The target is the ribonuclease P protein component from Clostridia.

Target sequence: MKNTVPLKKNSEFLRLYKKGKFFAGKNIVLYVMKNDLGINRLGITVGKKFGKSVKRNRMKRLIRENYRLYEEFVKKGYDLVFVARNTEQMPDFKDVKKEMKFLMKKLDIFEQEKYEQEKQSCLEDG

Starting binder sequence: NIPVSPEMAEVLKKLIKFSDKMMKKYDENPEGYALFRIAKGAGENKDLKQALYTLKSIIDFLEDQGDDKIATLKAKKFYDAIKDYIESN

This is the structural model for those sequences.
């Protein structure tokens, strides 16, 4: 990751949960709060009720990998926490990819026009 | 968009009040506080599907705590009422 460091302190997670802007999707809740650091800080929370450690680590990896793909298009200077929701079915990579972009757009931290320009340059014409 | 009847609007008002009370109870429990804050927002926005999904997680959380059977029963009643309404519309 180029412009993002881990969010580490429990008190920083708690502040986001209480005061951050948030939007809850089907599989993921995203919390955001502006910081004064000029860079992003990323937290990923997958609770024990999500499943056994293999499933929890897989979900963390899905979120982290998709965040890496989107990082260039995420506005700088934000703390972000993605929280996995308890759902009946484990989402796949494509599900997480779509939902994460949707959440970031809803919270106004996604540079959609820049993303669409880059996507068009990669010749995904129909 | 599922239109919200006056009866369901009243259910959502009660959900908001319930969520406020639970946010105070779980002020030092980040998981609980966050769940009820989401439920409150869903009620305020009349977002029935969001309310339903969040109540499912709230029931699980409350059952894990095991310290408030009345709150657990209330959460289940909200869940059932909203679920039945969505399925009828």
């Amino acid at each position: 990751m180029k412009n993002t460091v881990p969010l580490k302190k429990n008190s920083e997670f708690l502040r986001l949960y209480k005061k951050g802007k948030f939007f809850a999707g089907k599989n993921i809740v995203l919390y955001v709060m502006k910081n004064d650091l000029g860079i992003n800080r990323l937290g990923i929370t997958v609770g024990k009720k999500f499943g056994k450690s293999v499933k929890r680590n897989r979900m963390k990896r899905l979120i982290r990998e998709n965040y890496r793909l989107y990082e260039e298009f995420v506005k700088k200077g934000y703390d972000l926490v993605f929280v996995a929701r308890n759902t009946e079915q484990m989402p796949d990579f494509k599900d997480v990819k779509k939902e994460m972009k949707f959440l970031m757009k809803k919270l106004d931290i996604f540079e959609q026009e820049k993303y669409e320009q880059e996507k068009q340059s990669c010749l995904e014409d129909g | 968009n599922i239109p919200v009847s006056p009866e369901m609007a009243e259910v959502l008002k009660k959900l908001i009040k319930f969520s406020d009370k639970m946010m105070k109870k779980y002020d030092e429990n980040p998981e609980g506080y966050a769940l009820f804050r989401i439920a409150k927002g869903a009620g305020e926005n009349k977002d029935l599907k969001q309310a339903l999904y969040t109540l499912k997680s709230i029931i699980d959380f409350l059952e894990d705590q095991g310290d408030d059977k009345i709150a657990t029963l209330k959460a289940k009643k909200f869940y059932d009422a909203i679920k039945d309404y969505i399925e009828s519309n």

Every structure and outcome here is a computed prediction, and none rests on a measured affinity.

Problem: Would changing the binder's aspartate 27 to serine, lysine 56 to phenylalanine and aspartate 64 to histidine be a gain or a loss for binding?

Solution: A predicted loss. Three charged side chains go at once, one from a loop and two from helix 3. Neither the starting binder nor the variant settles reliably on the target, so contacts cannot explain the result. The starting binder remains the parent sequence, the best design so far.

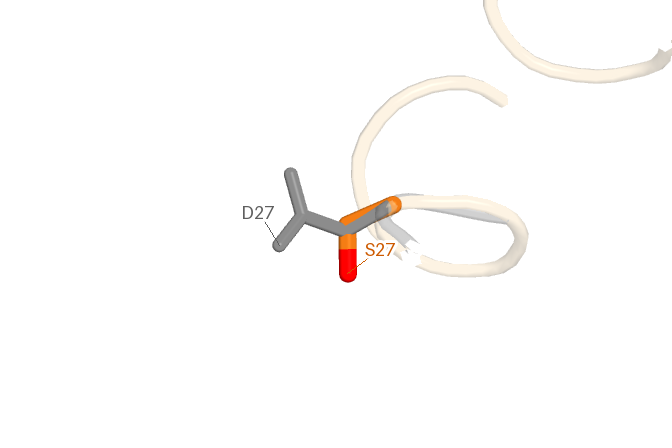
Aspartate 27 to serine, with the old binder overlaid on the new pose and no target residue near enough to draw; close-ups show old side chains in gray, new ones in orange and target residues in blue. These views use one predicted model apiece and draw its polar contacts as dashes; the text goes by what most predictions agree on, which may be fewer bonds.

Problem: With arginine 37 to tryptophan and glutamine 50 to tryptophan, does the variant bind less well than the parent sequence?

Solution: Yes, it is predicted to bind less well. Large aromatic rings replace flexible polar side chains in helices 2 and 3. Such rings can bury much surface if they find room, but no dependable binding arrangement emerges, and both substitutions are dropped.

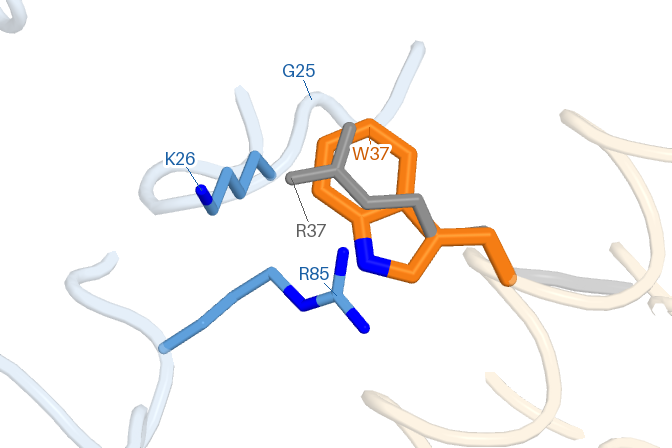
Arginine 37 to tryptophan, with the old binder overlaid on the new pose, near the target's Gly25, Lys26 and Arg85.

Problem: Does aspartate 60 to alanine help or harm binding?

Solution: Neither, really, in the prediction. Alanine removes a negative charge from helix 3 and generally suits a helix well, but the binder's placement stays uncertain. The parent sequence keeps Asp60.

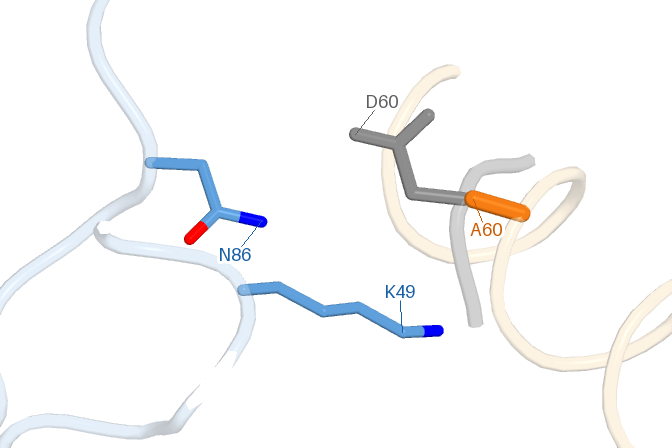
Aspartate 60 to alanine, with the target's Lys49 and Asn86.

Problem: Would aspartate 64 to lysine be a gain or a loss?

Solution: A computed loss. The substitution reverses a charge in helix 3. The target is rich in lysine and arginine, so giving up an acid here may be unfavorable, though there are no trustworthy contacts to confirm this. Asp64 stays.

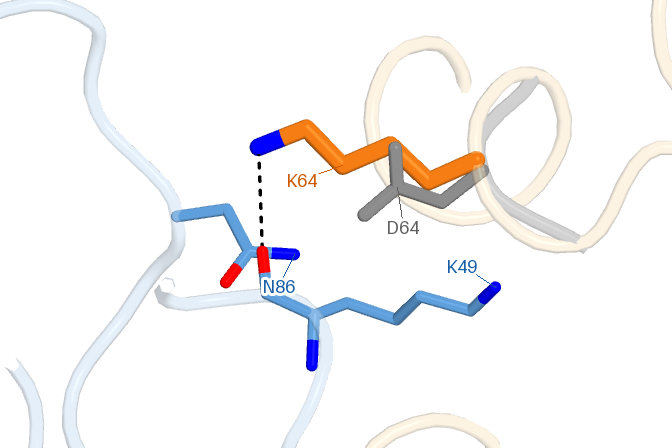
Aspartate 64 to lysine, with the old binder overlaid on the new pose, near the target's Lys49 and Asn86.

Problem: Does the tyrosine 33 to phenylalanine variant bind less well than the parent sequence?

Solution: No, it is expected to bind about as well. This helix 2 position keeps its ring and loses only a hydroxyl group. The pose is still unresolved, so the tie says little about what the ring touches. Tyr33 is retained.

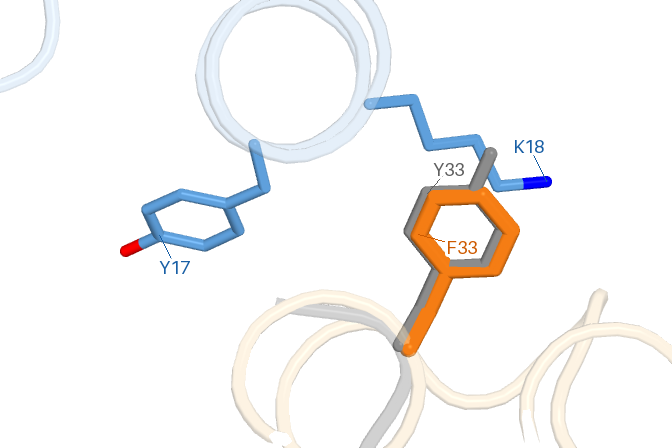
Tyrosine 33 to phenylalanine, with the target's Tyr17 and Lys18.

Problem: Taken together, do methionine 23 to isoleucine, glutamate 28 to aspartate and alanine 81 to valine help or harm?

Solution: They harm predicted binding. Helices 1 and 4 each receive a side chain that branches close to the backbone, which helices tend to tolerate less well, and a loop acid is shortened. With three changes and no reliable pose, the cause is unclear. None is kept.

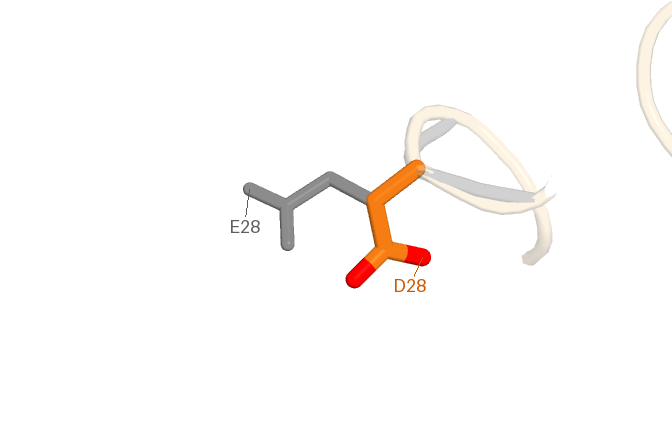
Glutamate 28 to aspartate, with the old binder overlaid on the new pose and no target residue within drawing range.

Problem: Would aspartate 60 to phenylalanine with aspartate 64 to alanine be a gain or a loss?

Solution: A loss, as modelled. Two acids a turn apart on helix 3 become nonpolar, and the binder still has no settled position. Losing negative charge may count against it on this basic target, although removing the charge at 60 alone made little difference. Both aspartates stay.

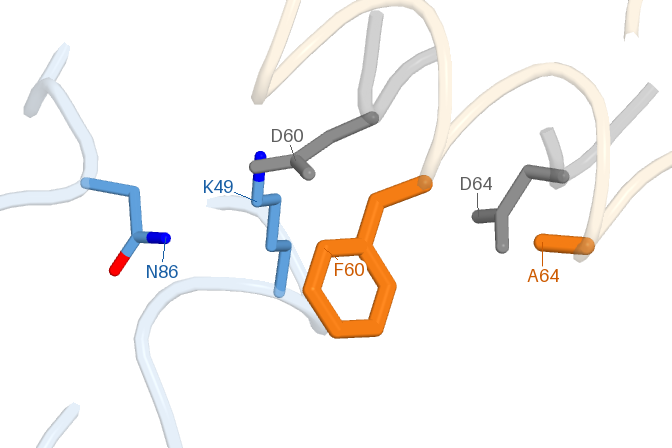
Aspartate 60 to phenylalanine and aspartate 64 to alanine, with the target's Lys49 and Asn86.

Problem: Does a variant with tyrosine 33 to asparagine and threonine 54 to lysine bind less well than the parent sequence?

Solution: Yes, less well by prediction. Helix 2 loses the ring that phenylalanine preserved, and helix 3 gains a positive charge. Either could matter, but the uncertain pose cannot separate them, and the pair is discarded.

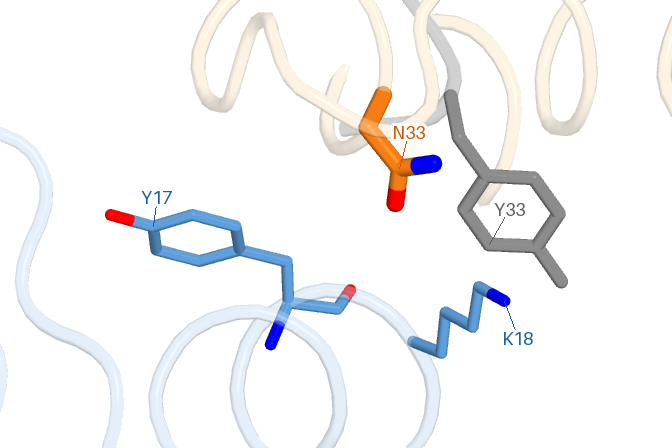
Tyrosine 33 to asparagine, with the target's Tyr17 and Lys18.

Problem: Is binding helped or harmed by arginine 37 to leucine together with aspartate 64 to serine?

Solution: Harmed, according to the calculation. A positive charge leaves helix 2 and a negative one leaves helix 3, so net charge alone cannot account for the loss. No firm contacts supply another reason. The parent sequence stands.

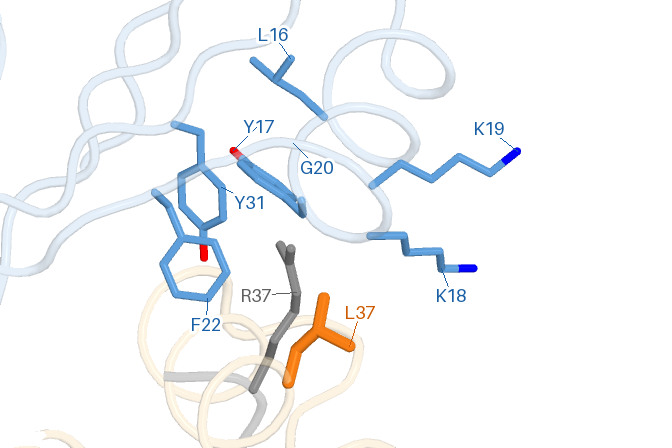
Arginine 37 to leucine, beside the target's Leu16 through Gly20, Phe22 and Tyr31.

Problem: Would lysine 56 to methionine be a gain or a loss?

Solution: A predicted loss. Methionine keeps a long, flexible side chain in helix 3 but carries no charge. The undetermined pose leaves the result unexplained, though it shows that removing positive charge does not automatically help against a basic target. Lys56 stays.

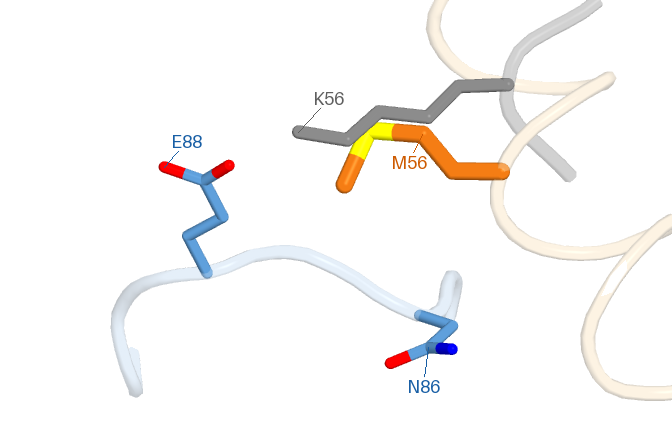
Lysine 56 to methionine, with the target's Asn86 and Glu88.

Problem: Does the isoleucine 38 to phenylalanine variant bind less well than the parent sequence?

Solution: Yes, its computed binding is weaker. The helix 2 position stays hydrophobic but becomes larger and more rigid. The ring may fit poorly, which is only a guess while neither binder docks convincingly. The substitution is dropped.

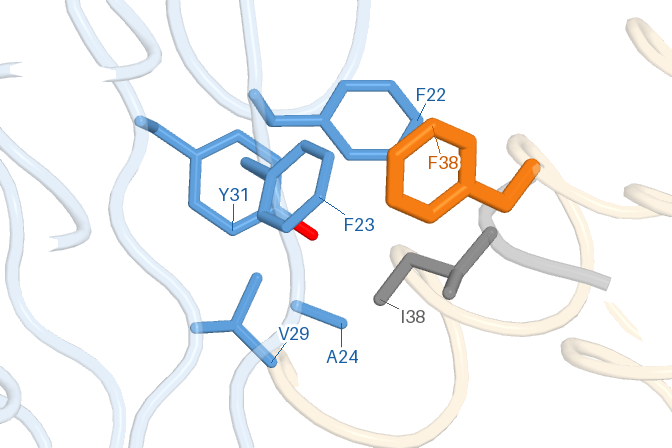
Isoleucine 38 to phenylalanine, beside the target's Phe22, Phe23, Ala24, Val29 and Tyr31.

Problem: Does arginine 37 to asparagine help or harm?

Solution: It is predicted to harm. The pose remains doubtful, but this time the helix 2 arginine changes alone. Tryptophan and leucine here also appeared in poorer variants, so arginine's combination of reach, charge and hydrogen-bond donors may be useful. Arg37 stays.

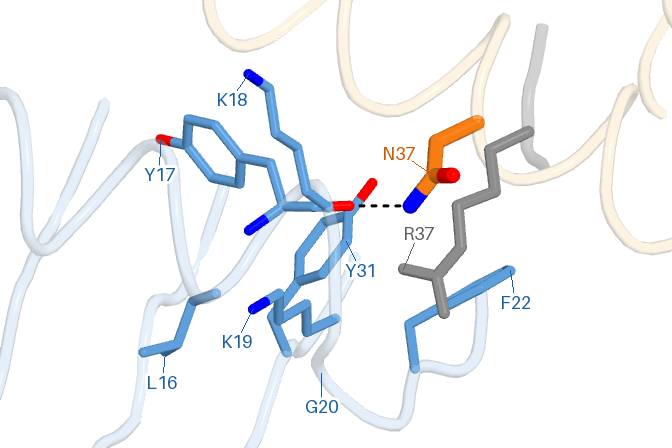
Arginine 37 to asparagine, beside the target's Leu16 through Gly20, Phe22 and Tyr31.

Problem: Would serine 57 to glutamate be a gain or a loss?

Solution: A large predicted gain. With serine at this helix 3 position, the binder has no dependable pose. With glutamate it has one, in which Glu57 forms a salt bridge with Arg85 in a target loop. The longer, negatively charged side chain probably supplies an anchor that a short, neutral serine cannot. This variant becomes the parent sequence.

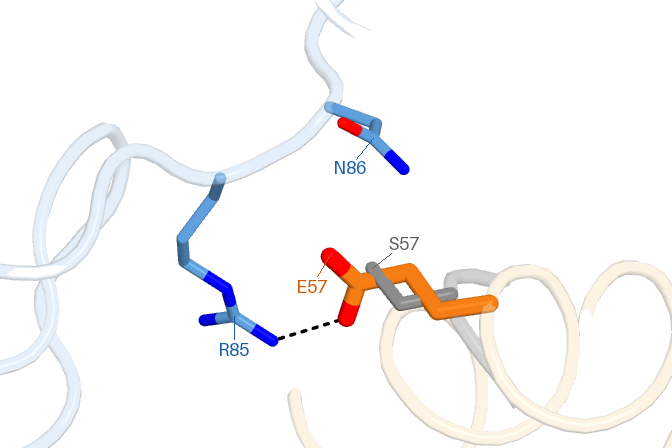
Serine 57 to glutamate, with the target's Arg85 and Asn86.

Problem: Does a variant with alanine 34 to arginine and tyrosine 53 to leucine bind less well than the new parent sequence?

Solution: No, it is predicted to bind far better. In helix 2, Ala34 touches only the target's Tyr17. Arg34 keeps that contact and extends to Tyr31 and Val83 on the target's strands. Arginine can pack as well as carry charge, since its long stem and flat tip lie well against rings and nonpolar groups.

In helix 3, Tyr53 makes no consistent contact, whereas Leu53 rests against the target's Arg85. Broader packing at both sites plausibly explains the gain, but their shares are unknown. Both substitutions enter the parent sequence.

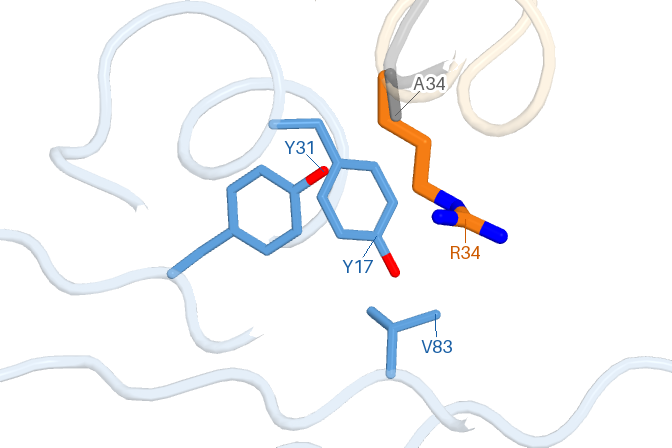
Alanine 34 to arginine, with the target's Tyr17, Tyr31 and Val83.

Problem: Do isoleucine 38 to leucine, glycine 41 to serine and glutamine 50 to asparagine help or harm as a set?

Solution: They help predicted binding. In helix 2, Leu38 sits against the target's Phe22 and Val29, just as isoleucine does. Ser41 adds a contact with Phe22 where glycine has no lasting one. In helix 3, Gln50 hydrogen-bonds to the target's Arg85 and the backbone of its Ala24, while the shorter Asn50 keeps only the bond to Arg85.

The variant thus improves despite losing a hydrogen bond. A closer fit around the target's Phe22 may outweigh that loss, though no substitution is tested alone. All three are carried forward.

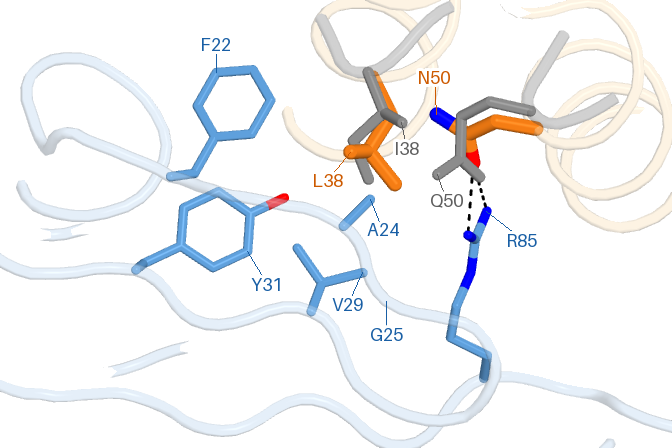
Isoleucine 38 to leucine and glutamine 50 to asparagine, with the target's Phe22, Ala24, Gly25, Val29, Tyr31 and Arg85.

Problem: Would leucine 38 to glutamine with glutamate 57 to aspartate be a gain or a loss?

Solution: A loss in predicted binding. Gln38 still lies against the target's Phe22 and Val29 and adds a hydrogen bond to its Tyr31, but it places a polar amide on a hydrophobic patch. In the parent sequence, Glu57 makes both the salt bridge to the target's Arg85 and a hydrogen bond to the backbone of its Asn86. Asp57, one carbon shorter, hydrogen-bonds to Asn86 but loses the salt bridge.

The missing bridge, the polar group on the patch, or both could be responsible. Neither substitution is kept.

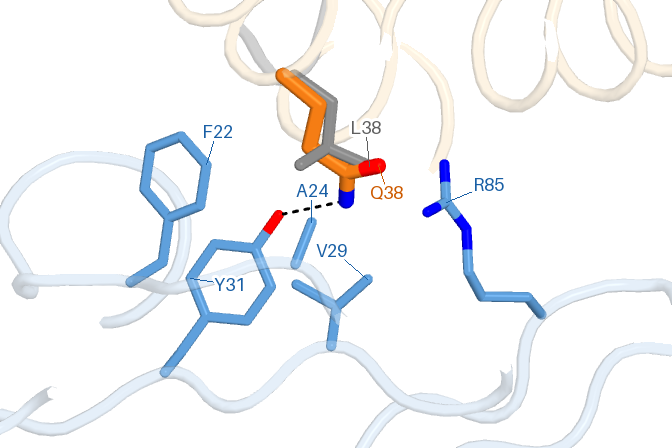
Leucine 38 to glutamine, with the target's Phe22, Ala24, Val29, Tyr31 and Arg85.

The best design overall carries serine 57 to glutamate, alanine 34 to arginine, tyrosine 53 to leucine, isoleucine 38 to leucine, glycine 41 to serine and glutamine 50 to asparagine. It is predicted to bind far better than the starting binder, through a confidently modelled interface.

Final binder sequence: NIPVSPEMAEVLKKLIKFSDKMMKKYDENPEGYRLFRLAKSAGENKDLKNALLTLKEIIDFLEDQGDDKIATLKAKKFYDAIKDYIESN

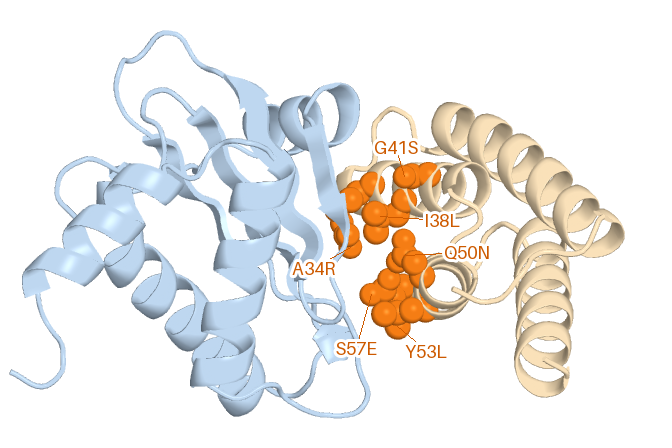
The whole final complex, with the target in pale blue, the binder in pale orange and side chains that differ from the start as orange spheres.

The predictions favor a binder that surrounds the target's Arg85 with helix 3. The clearest preference is for an acid with glutamate's reach at binder position 57, the only substitution shown to help on its own. Around it, the binder's Asn50 and Thr54 offer hydrogen bonds to Arg85, and Leu53 offers nonpolar packing. The binder's Asp60 touches the target's Lys49 and hydrogen-bonds to its Asn86, though alanine did about as well there before the pose was established.

They also favor covering the target's aromatic and hydrophobic surface with helix 2. The binder's long Arg34 spans Tyr17, Tyr31 and Val83, its aliphatic Leu38 covers Phe22 and Val29, and its small Ser41 meets Phe22. Its Arg37 lies against Phe22 while hydrogen-bonding to the backbone of Tyr17 and Gly20. Along the target's neighboring helix, the binder's Pro30 packs against Leu14 and Tyr17, an aromatic ring at position 33 against Tyr17 and Lys18, and the loop residue Asp27 forms a salt bridge with Lys18.

The predictions weigh against asparagine at binder position 37, phenylalanine at 38, methionine at 56 and lysine at 64, each tested alone in a binder whose pose was uncertain. They also disfavor pairing a polar residue at 38 with a shortened acid at 57, even when that adds a hydrogen bond.